Designing a nanobody against a YolD-like protein

The target is a YolD-like family protein from Bacillaceae: MLEHFYTIVKQWQEKNTLLRVSYSKKKVGQIVFSGRVLQVSENQQQLLIYNVDKKSVESIDVHAIDDMIPFEE

The starting nanobody, numbered sequentially rather than by an antibody scheme, is: EVQLVESGGGLVQPGGSLTLSCAASGSVRRISIAAWYRQAPGKKRELVAEIFGGSLRSYMDSVKGRFTISRDNAKNSVYLQMNSLRAEDTAVYYCAALILDEDGERGTHWGQGTLVTVSS

The two are predicted to dock like this:
């Protein structure tokens, strides 16, 4: 439906781009971490992101994401 | 029920500016992805600009550097600042958004459009 966001995310996934990710989690508030996109879910509602800081994989609801900013362009 | 209402269209001379607004009303928890589309007479609807989150913005090539999409989460509103307007920018502009409502349901919503005419 909305086209450019998922195109950019797919490019980040392909280039293994390091991103500053901020998202909101219930009862925790805003979380900021460094991550790399591993996968966009089939229904495009979630991103599977490797959290470089915690060395863990997170599934994050696109609606919960406040921003994604590449460290370099 | 969630509704999107566009405003700010009108008649403007070439080189002029307009600000379009899109206000989401109803049981809105969050606007995730929002966009402006436009449709000129006899042409297909085209994506003009899209915003995700606080800073991720995309534009069609012909409007880059002239148009700026922005949002105000406190007002559940999305804006399109249009500068250096040209005759080819004449169209009906539509707001679209992927919205999370207060019940946790996700859906795409469209406004009814606002006319922008750029003419001498």
């Amino acid at each position: 439906m909305l086209e450019h966001f998922y195109t950019i995310v797919k490019q980040w996934q392909e280039k293994n781009t390091l991103l500053r990710v901020s998202y909101s989690k219930k009862k925790v508030g805003q979380i900021v971490f460094s991550g790399r996109v591993l996968q966009v879910s089939e229904n495009q509602q979630q991103l599977l992101i490797y959290n470089v800081d915690k060395k863990s994989v997170e599934s994050i609801d696109v609606h919960a994401i406040d921003d994604m900013i590449p460290f370099e362009e | 029920e969630v509704q999107l209402v566009e405003s700010g269209g009108g008649l403007v001379q070439p080189g002029g500016s307009l600000t379009l607004s899109c206000a989401a009303s109803g049981s809105v928890r969050r606007i995730s992805i929002a966009a402006w589309y436009r449709q000129a007479p006899g042409k297909k609807r085209e994506l003009v600009a899209e915003i995700f989150g606080g800073s991720l913005r995309s534009y069609m090539d012909s409007v880059k550097g002239r148009f700026t999409i922005s949002r105000d989460n406190a007002k559940n509103s999305v804006y399109l600042q249009m500068n250096s307007l040209r005759a080819e920018d004449t169209a009906v502009y539509y707001c679209a958004a992927l919205i999370l409502d207060e019940d946790g349901e996700r859906g795409t919503h469209w406004g009814q459009g606002t006319l922008v005419t750029v003419s001498s």

All structures and outcomes here are computed predictions, untested by experiment.

Problem. The binder's Phe52, in CDR2, rests against the target's Phe5, Val62 and Ile65. What does the swap F52L do?

Solution. Predicted binding is reduced, and the complex cannot be modelled reliably. Leucine is still hydrophobic, but probably fills this nonpolar patch less well than a broad ring.

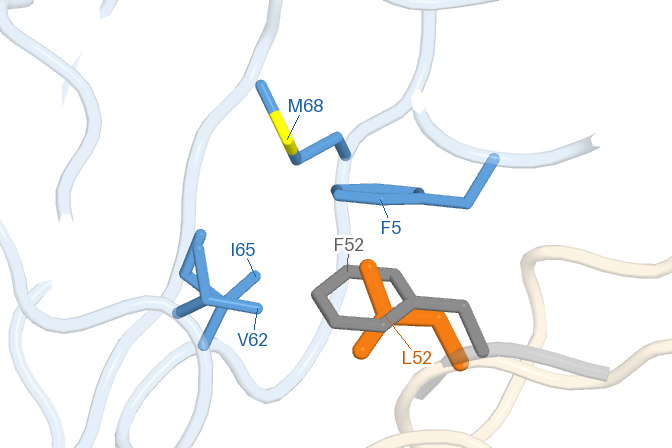
F52L is shown near target Phe5, Val62, Ile65 and Met68, with the old side chain gray, the new one orange and target residues blue. These views use one predicted model apiece and draw its polar contacts as dashes; the text follows the consensus of the predictions, so the two can differ.

Problem. How does F52I fare against the same three target residues?

Solution. It ranks worse than the start, with no dependable pose. Both aliphatic replacements lose, suggesting that the ring's size or flatness matters.

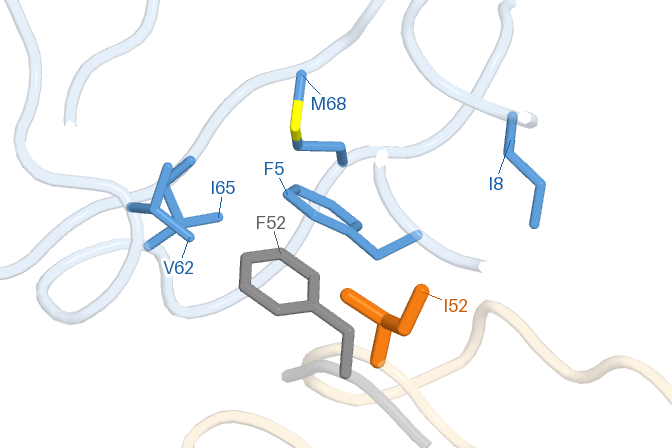
F52I is shown with target Phe5, Ile8, Val62, Ile65 and Met68.

Problem. Leu98, in CDR3, touches target His63. What follows when L98K puts a positive charge there?

Solution. Predicted binding is essentially unchanged, so the start remains the running best. Lys98 meets target Leu2 as well as His63, while binder Phe52 and Leu56 reach target Met68 and Ile8, respectively. Lysine's hydrocarbon stem may stand in for leucine.

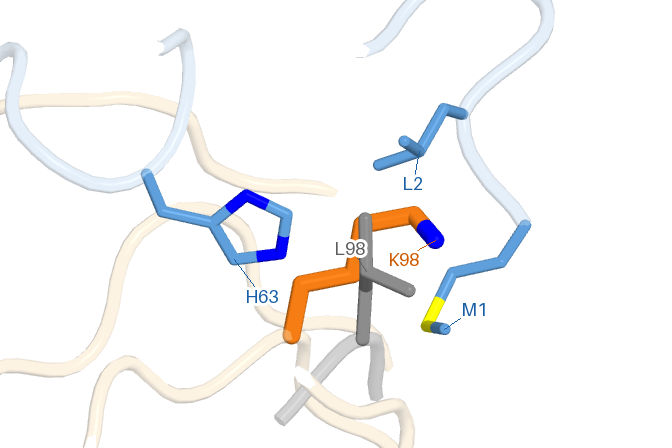
L98K appears beside target Met1, Leu2 and His63.

Problem. Arg29, in CDR1, makes no lasting contact with the target. Does R29S matter?

Solution. The variant ranks about the same and is not kept. Ser29 is equally uninvolved, which probably explains the tolerance, though a few contacts shift elsewhere.

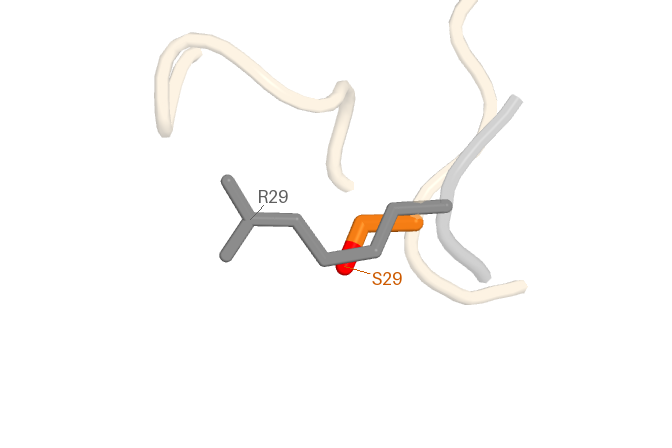
R29S is shown with no target residue close enough to draw.

Problem. Gly53, in CDR2, only grazes target Asp66. What happens with G53K?

Solution. This is a predicted loss, and the binder's placement becomes uncertain. Despite the nearby negative charge, the loop may need glycine's small size or backbone freedom.

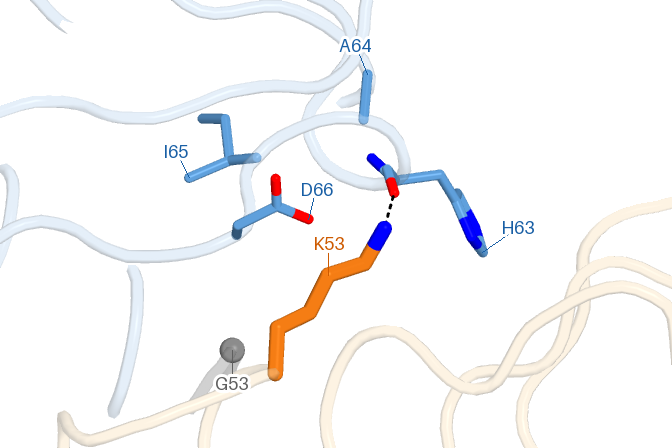
G53K appears near target His63, Ala64, Ile65 and Asp66.

Problem. Arg30, in CDR1, forms a salt bridge with target Asp66, lies against His63 and hydrogen-bonds to the backbone of His63 and Ile65. What does R30L do?

Solution. The swap is expected to reduce affinity. No trustworthy pose emerges, plausibly because leucine's side chain can supply neither the charge nor the hydrogen bonds.

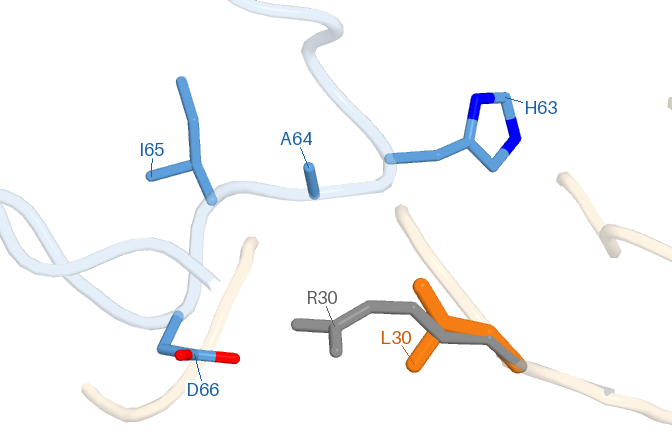
R30L is laid onto the earlier pose beside target His63, Ile65 and Asp66.

Problem. Ile33, in CDR1, nestles against target Leu2, Phe5 and Tyr6. How does I33Y compare?

Solution. It is a poorer predicted binder, without a settled binding position. Tyrosine may be too bulky for this hydrophobic spot.

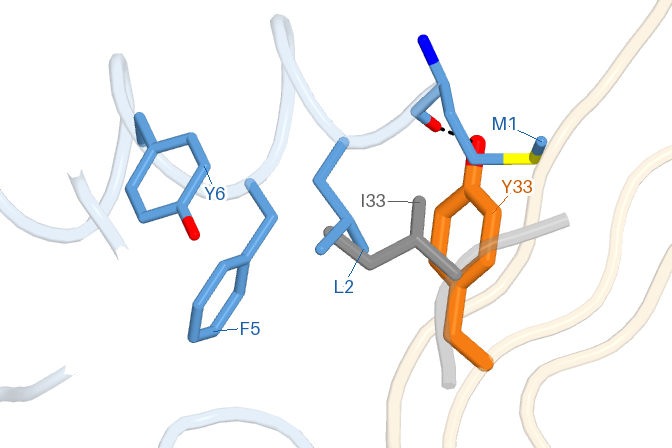
I33Y is shown with target Met1, Leu2, Phe5 and Tyr6.

Problem. Ser32 in CDR1 and Leu98 in CDR3 both touch target His63. What comes of pairing S32E with L98Y?

Solution. The pair ranks worse and yields no reliable contacts. Two larger side chains might crowd His63, but neither can be blamed individually.

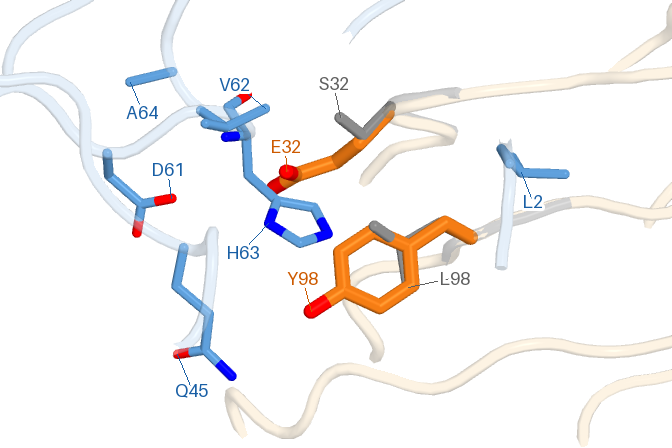
S32E and L98Y are laid onto the earlier pose near target Leu2, Asp61 and His63.

Problem. Glu50, in CDR2, touches target Leu2 and His4 and hydrogen-bonds to the backbone of Glu3, His4 and Phe5. What is the effect of E50M?

Solution. Predicted binding is improved, making this the running best. Met50 lies against target His4 and Phe5. Binder Ser32 gains a hydrogen bond to target His63 as binder Arg106 loses one, and binder Phe52 reaches target Met68. Burying a carboxylate costs its favorable contact with water, so a flexible nonpolar chain may suit this site even without the backbone bonds.

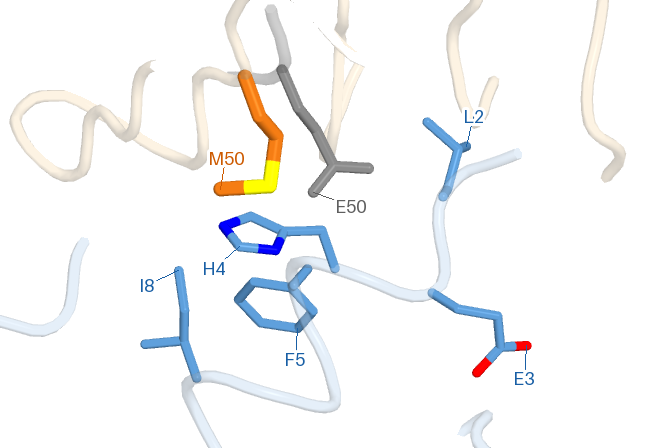
E50M appears with target Leu2, Glu3, His4, Phe5 and Ile8.

Problem. With Met50 in place, CDR3's Arg106 touches target Gln45 and His63 and forms a salt bridge with Asp61. What does R106D do?

Solution. The charge reversal ranks worse. Asp106 touches and hydrogen-bonds to His63, but the salt bridge is gone, and Asp61 probably repels the new carboxylate.

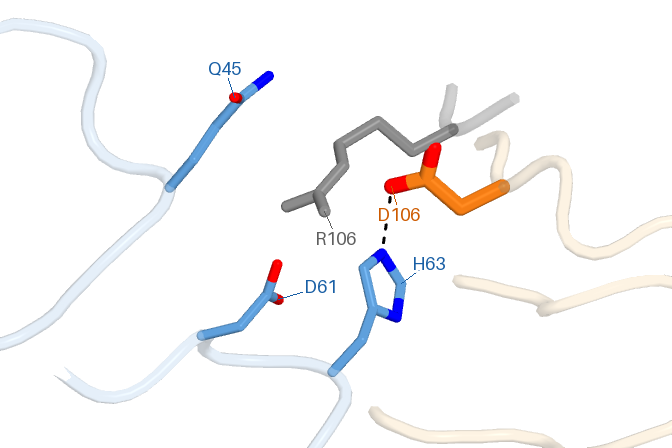
R106D is shown beside target Gln45, Asp61 and His63.

Problem. In CDR3, Ala97 brushes target Leu2 and Leu98 meets target His63. How do A97L and L98T fare together?

Solution. They bring a large predicted loss and no credible pose. Ala97 usually points into the nanobody's core, where leucine might not fit, though this round cannot separate the swaps.

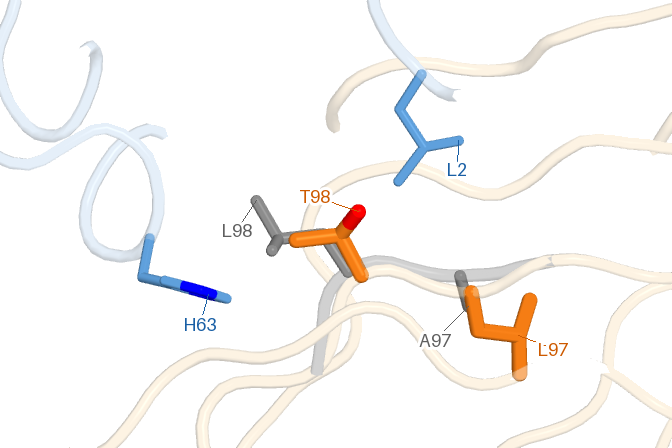
A97L and L98T are laid onto the earlier pose near target Leu2 and His63.

Problem. Binder Phe52 now contacts target Phe5, Ile65 and Met68, while binder Arg106 pairs with target Asp61. What about F52I with R106K?

Solution. Predicted binding is greatly reduced, and the docking is uncertain. F52I was already unfavorable alone. Lysine keeps the charge with less reach, but its share in the loss is unknown.

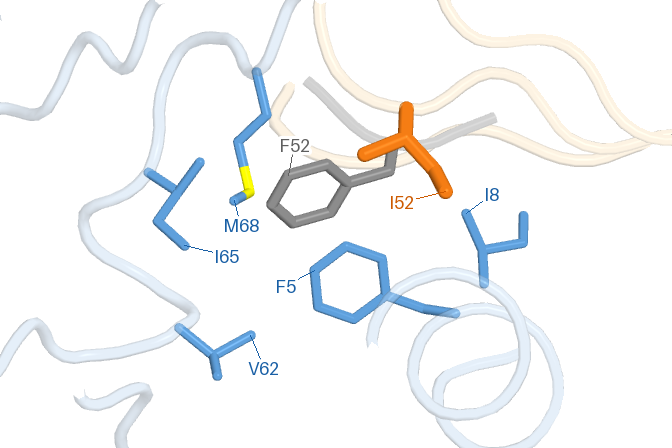
F52I appears among target Phe5, Ile8, Val62, Ile65 and Met68.

Problem. In CDR2, Gly53 skims target Asp66, and Leu56 leans on target Phe5 and Trp12. What do G53Y and L56M do together?

Solution. The design ranks worse. Tyr53 scarcely reaches target Asp66 and Asp67, Met56 keeps only Trp12, and binder Phe52 loses target Ile65. Contacts from CDR1 to target His63 also thin out, suggesting that one or both swaps unsettle the fit.

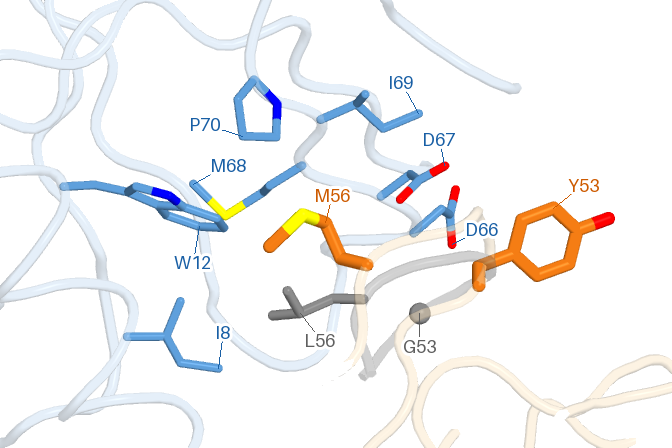
G53Y and L56M are shown near target Trp12, Asp66, Asp67 and Met68.

Problem. Binder Leu56 touches target Phe5 and Trp12, and binder Arg106 bridges to target Asp61. What if L56W and R106Y make both aromatic?

Solution. The result is a far poorer predicted binder that cannot be placed with confidence. Tryptophan's bulk, the missing charge or both could be responsible.

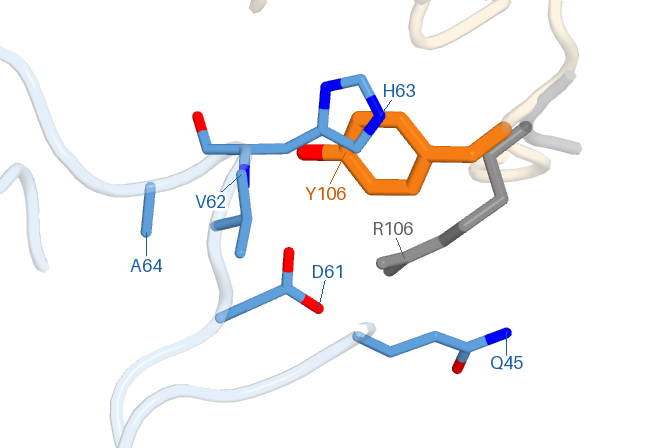
R106Y is laid onto the earlier pose beside target Gln45, Asp61 and His63.

Problem. Ser58, in CDR2, hydrogen-bonds to target His4. How does S58Y fare?

Solution. It is expected to reduce affinity. Tyr58 finds no steady partner, probably because its hydroxyl sits too far out to replace serine's.

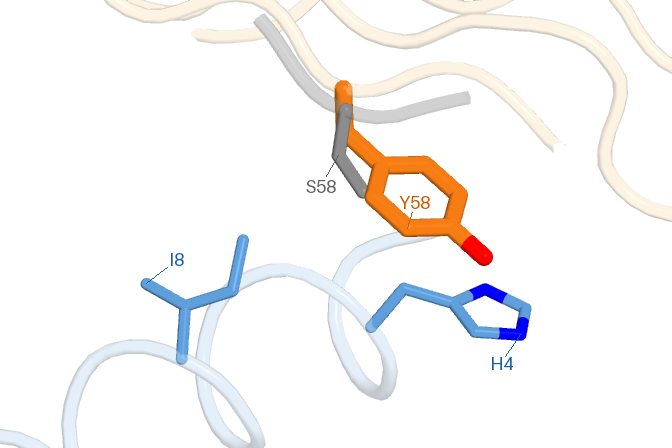
S58Y appears with target His4 and Ile8.

Problem. Gly54, in CDR2, shares a backbone hydrogen bond with target Asp66, and CDR3's Leu98 touches target His63. What follows from G54R with L98D?

Solution. The pair is a predicted gain and joins E50M in the running best. Arg54 keeps the backbone bond and adds a salt bridge to target Asp67. Asp98 contacts target Met1 and hydrogen-bonds to the backbone of Leu2, although framework Tyr37 loses its bond to Met1. Either new polar interaction could explain the gain, since neither swap is tested alone.

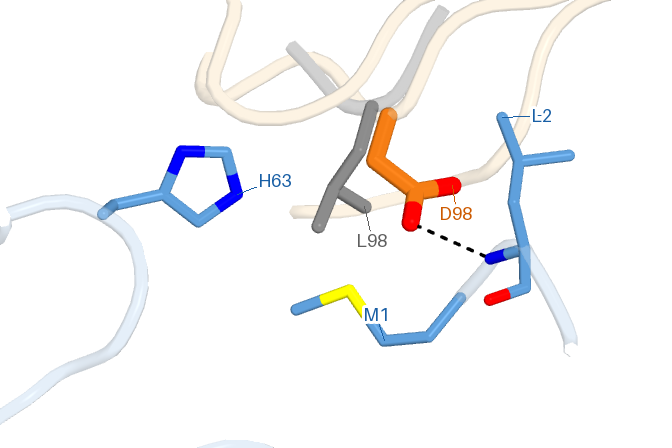
L98D is shown beside target Met1, Leu2 and His63.

Problem. In this design, CDR1's Ile33 touches target Leu2 and Phe5. What does I33P do?

Solution. It ranks better and is carried forward. Pro33 keeps both partners, binder Asp98 settles against target Leu2, and binder Ser32 lets go of target His63. These contacts do not clearly explain the gain; proline may stiffen the loop in a suitable shape.

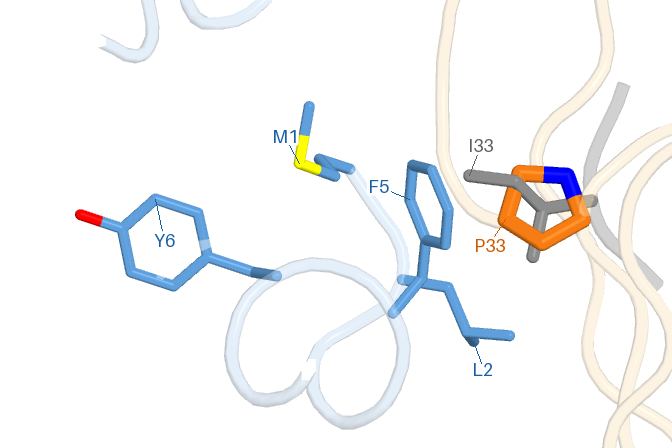
I33P appears with target Met1, Leu2, Phe5 and Tyr6.

Problem. Binder Arg106 still touches target Gln45 and pairs with Asp61. What does R106Y do on its own?

Solution. Predicted binding is sharply reduced, so arginine stays. Tyr106 rests on target His63 instead, while binder Pro33 loses target Phe5 and binder Asp98 loses its bond to target Leu2. The salt bridge probably helps align the wider interface.

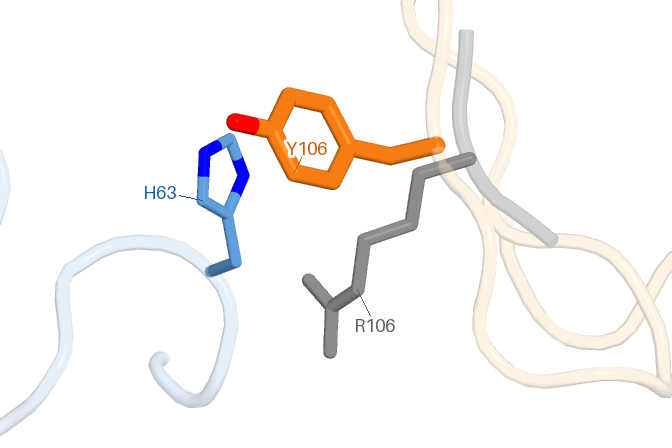
R106Y is shown near target His63, with the old binder laid onto the new pose.

The best design carries I33P, E50M, G54R and L98D. It ranks far better than the start, and its interface is predicted with moderate confidence. Its sequence is: EVQLVESGGGLVQPGGSLTLSCAASGSVRRISPAAWYRQAPGKKRELVAMIFGRSLRSYMDSVKGRFTISRDNAKNSVYLQMNSLRAEDTAVYYCAADILDEDGERGTHWGQGTLVTVSS

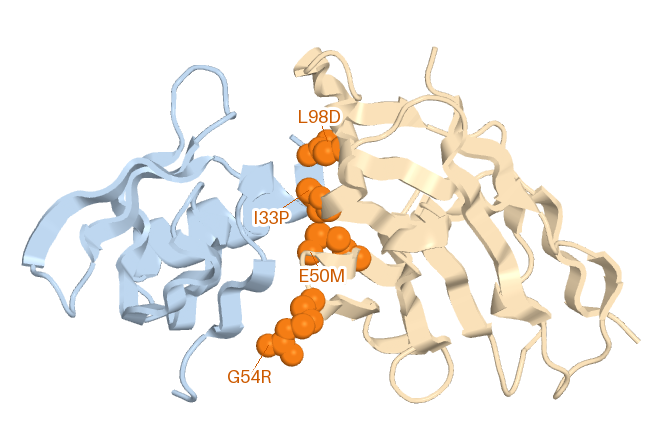
The final complex has the target in pale blue, the binder in pale orange and the changed side chains as orange spheres.

The predictions favor a nonpolar center around the target's Phe5: an aromatic ring at binder position 52, methionine rather than glutamate at 50, and compact proline at 33, with binder Leu56 against target Trp12 nearby. Around this center they favor arginines at 30 and 106, facing target Asp66 and Asp61, and a small hydrogen-bonding side chain at 58 for target His4. Binder Arg54 and Asp98 are favored as a pair, engaging target Asp67 and the start of the target chain.

They disfavor leucine or isoleucine at 52, tyrosine at 33 or 58, large replacements for binder Gly53, and removing the positive charge at 30 or 106.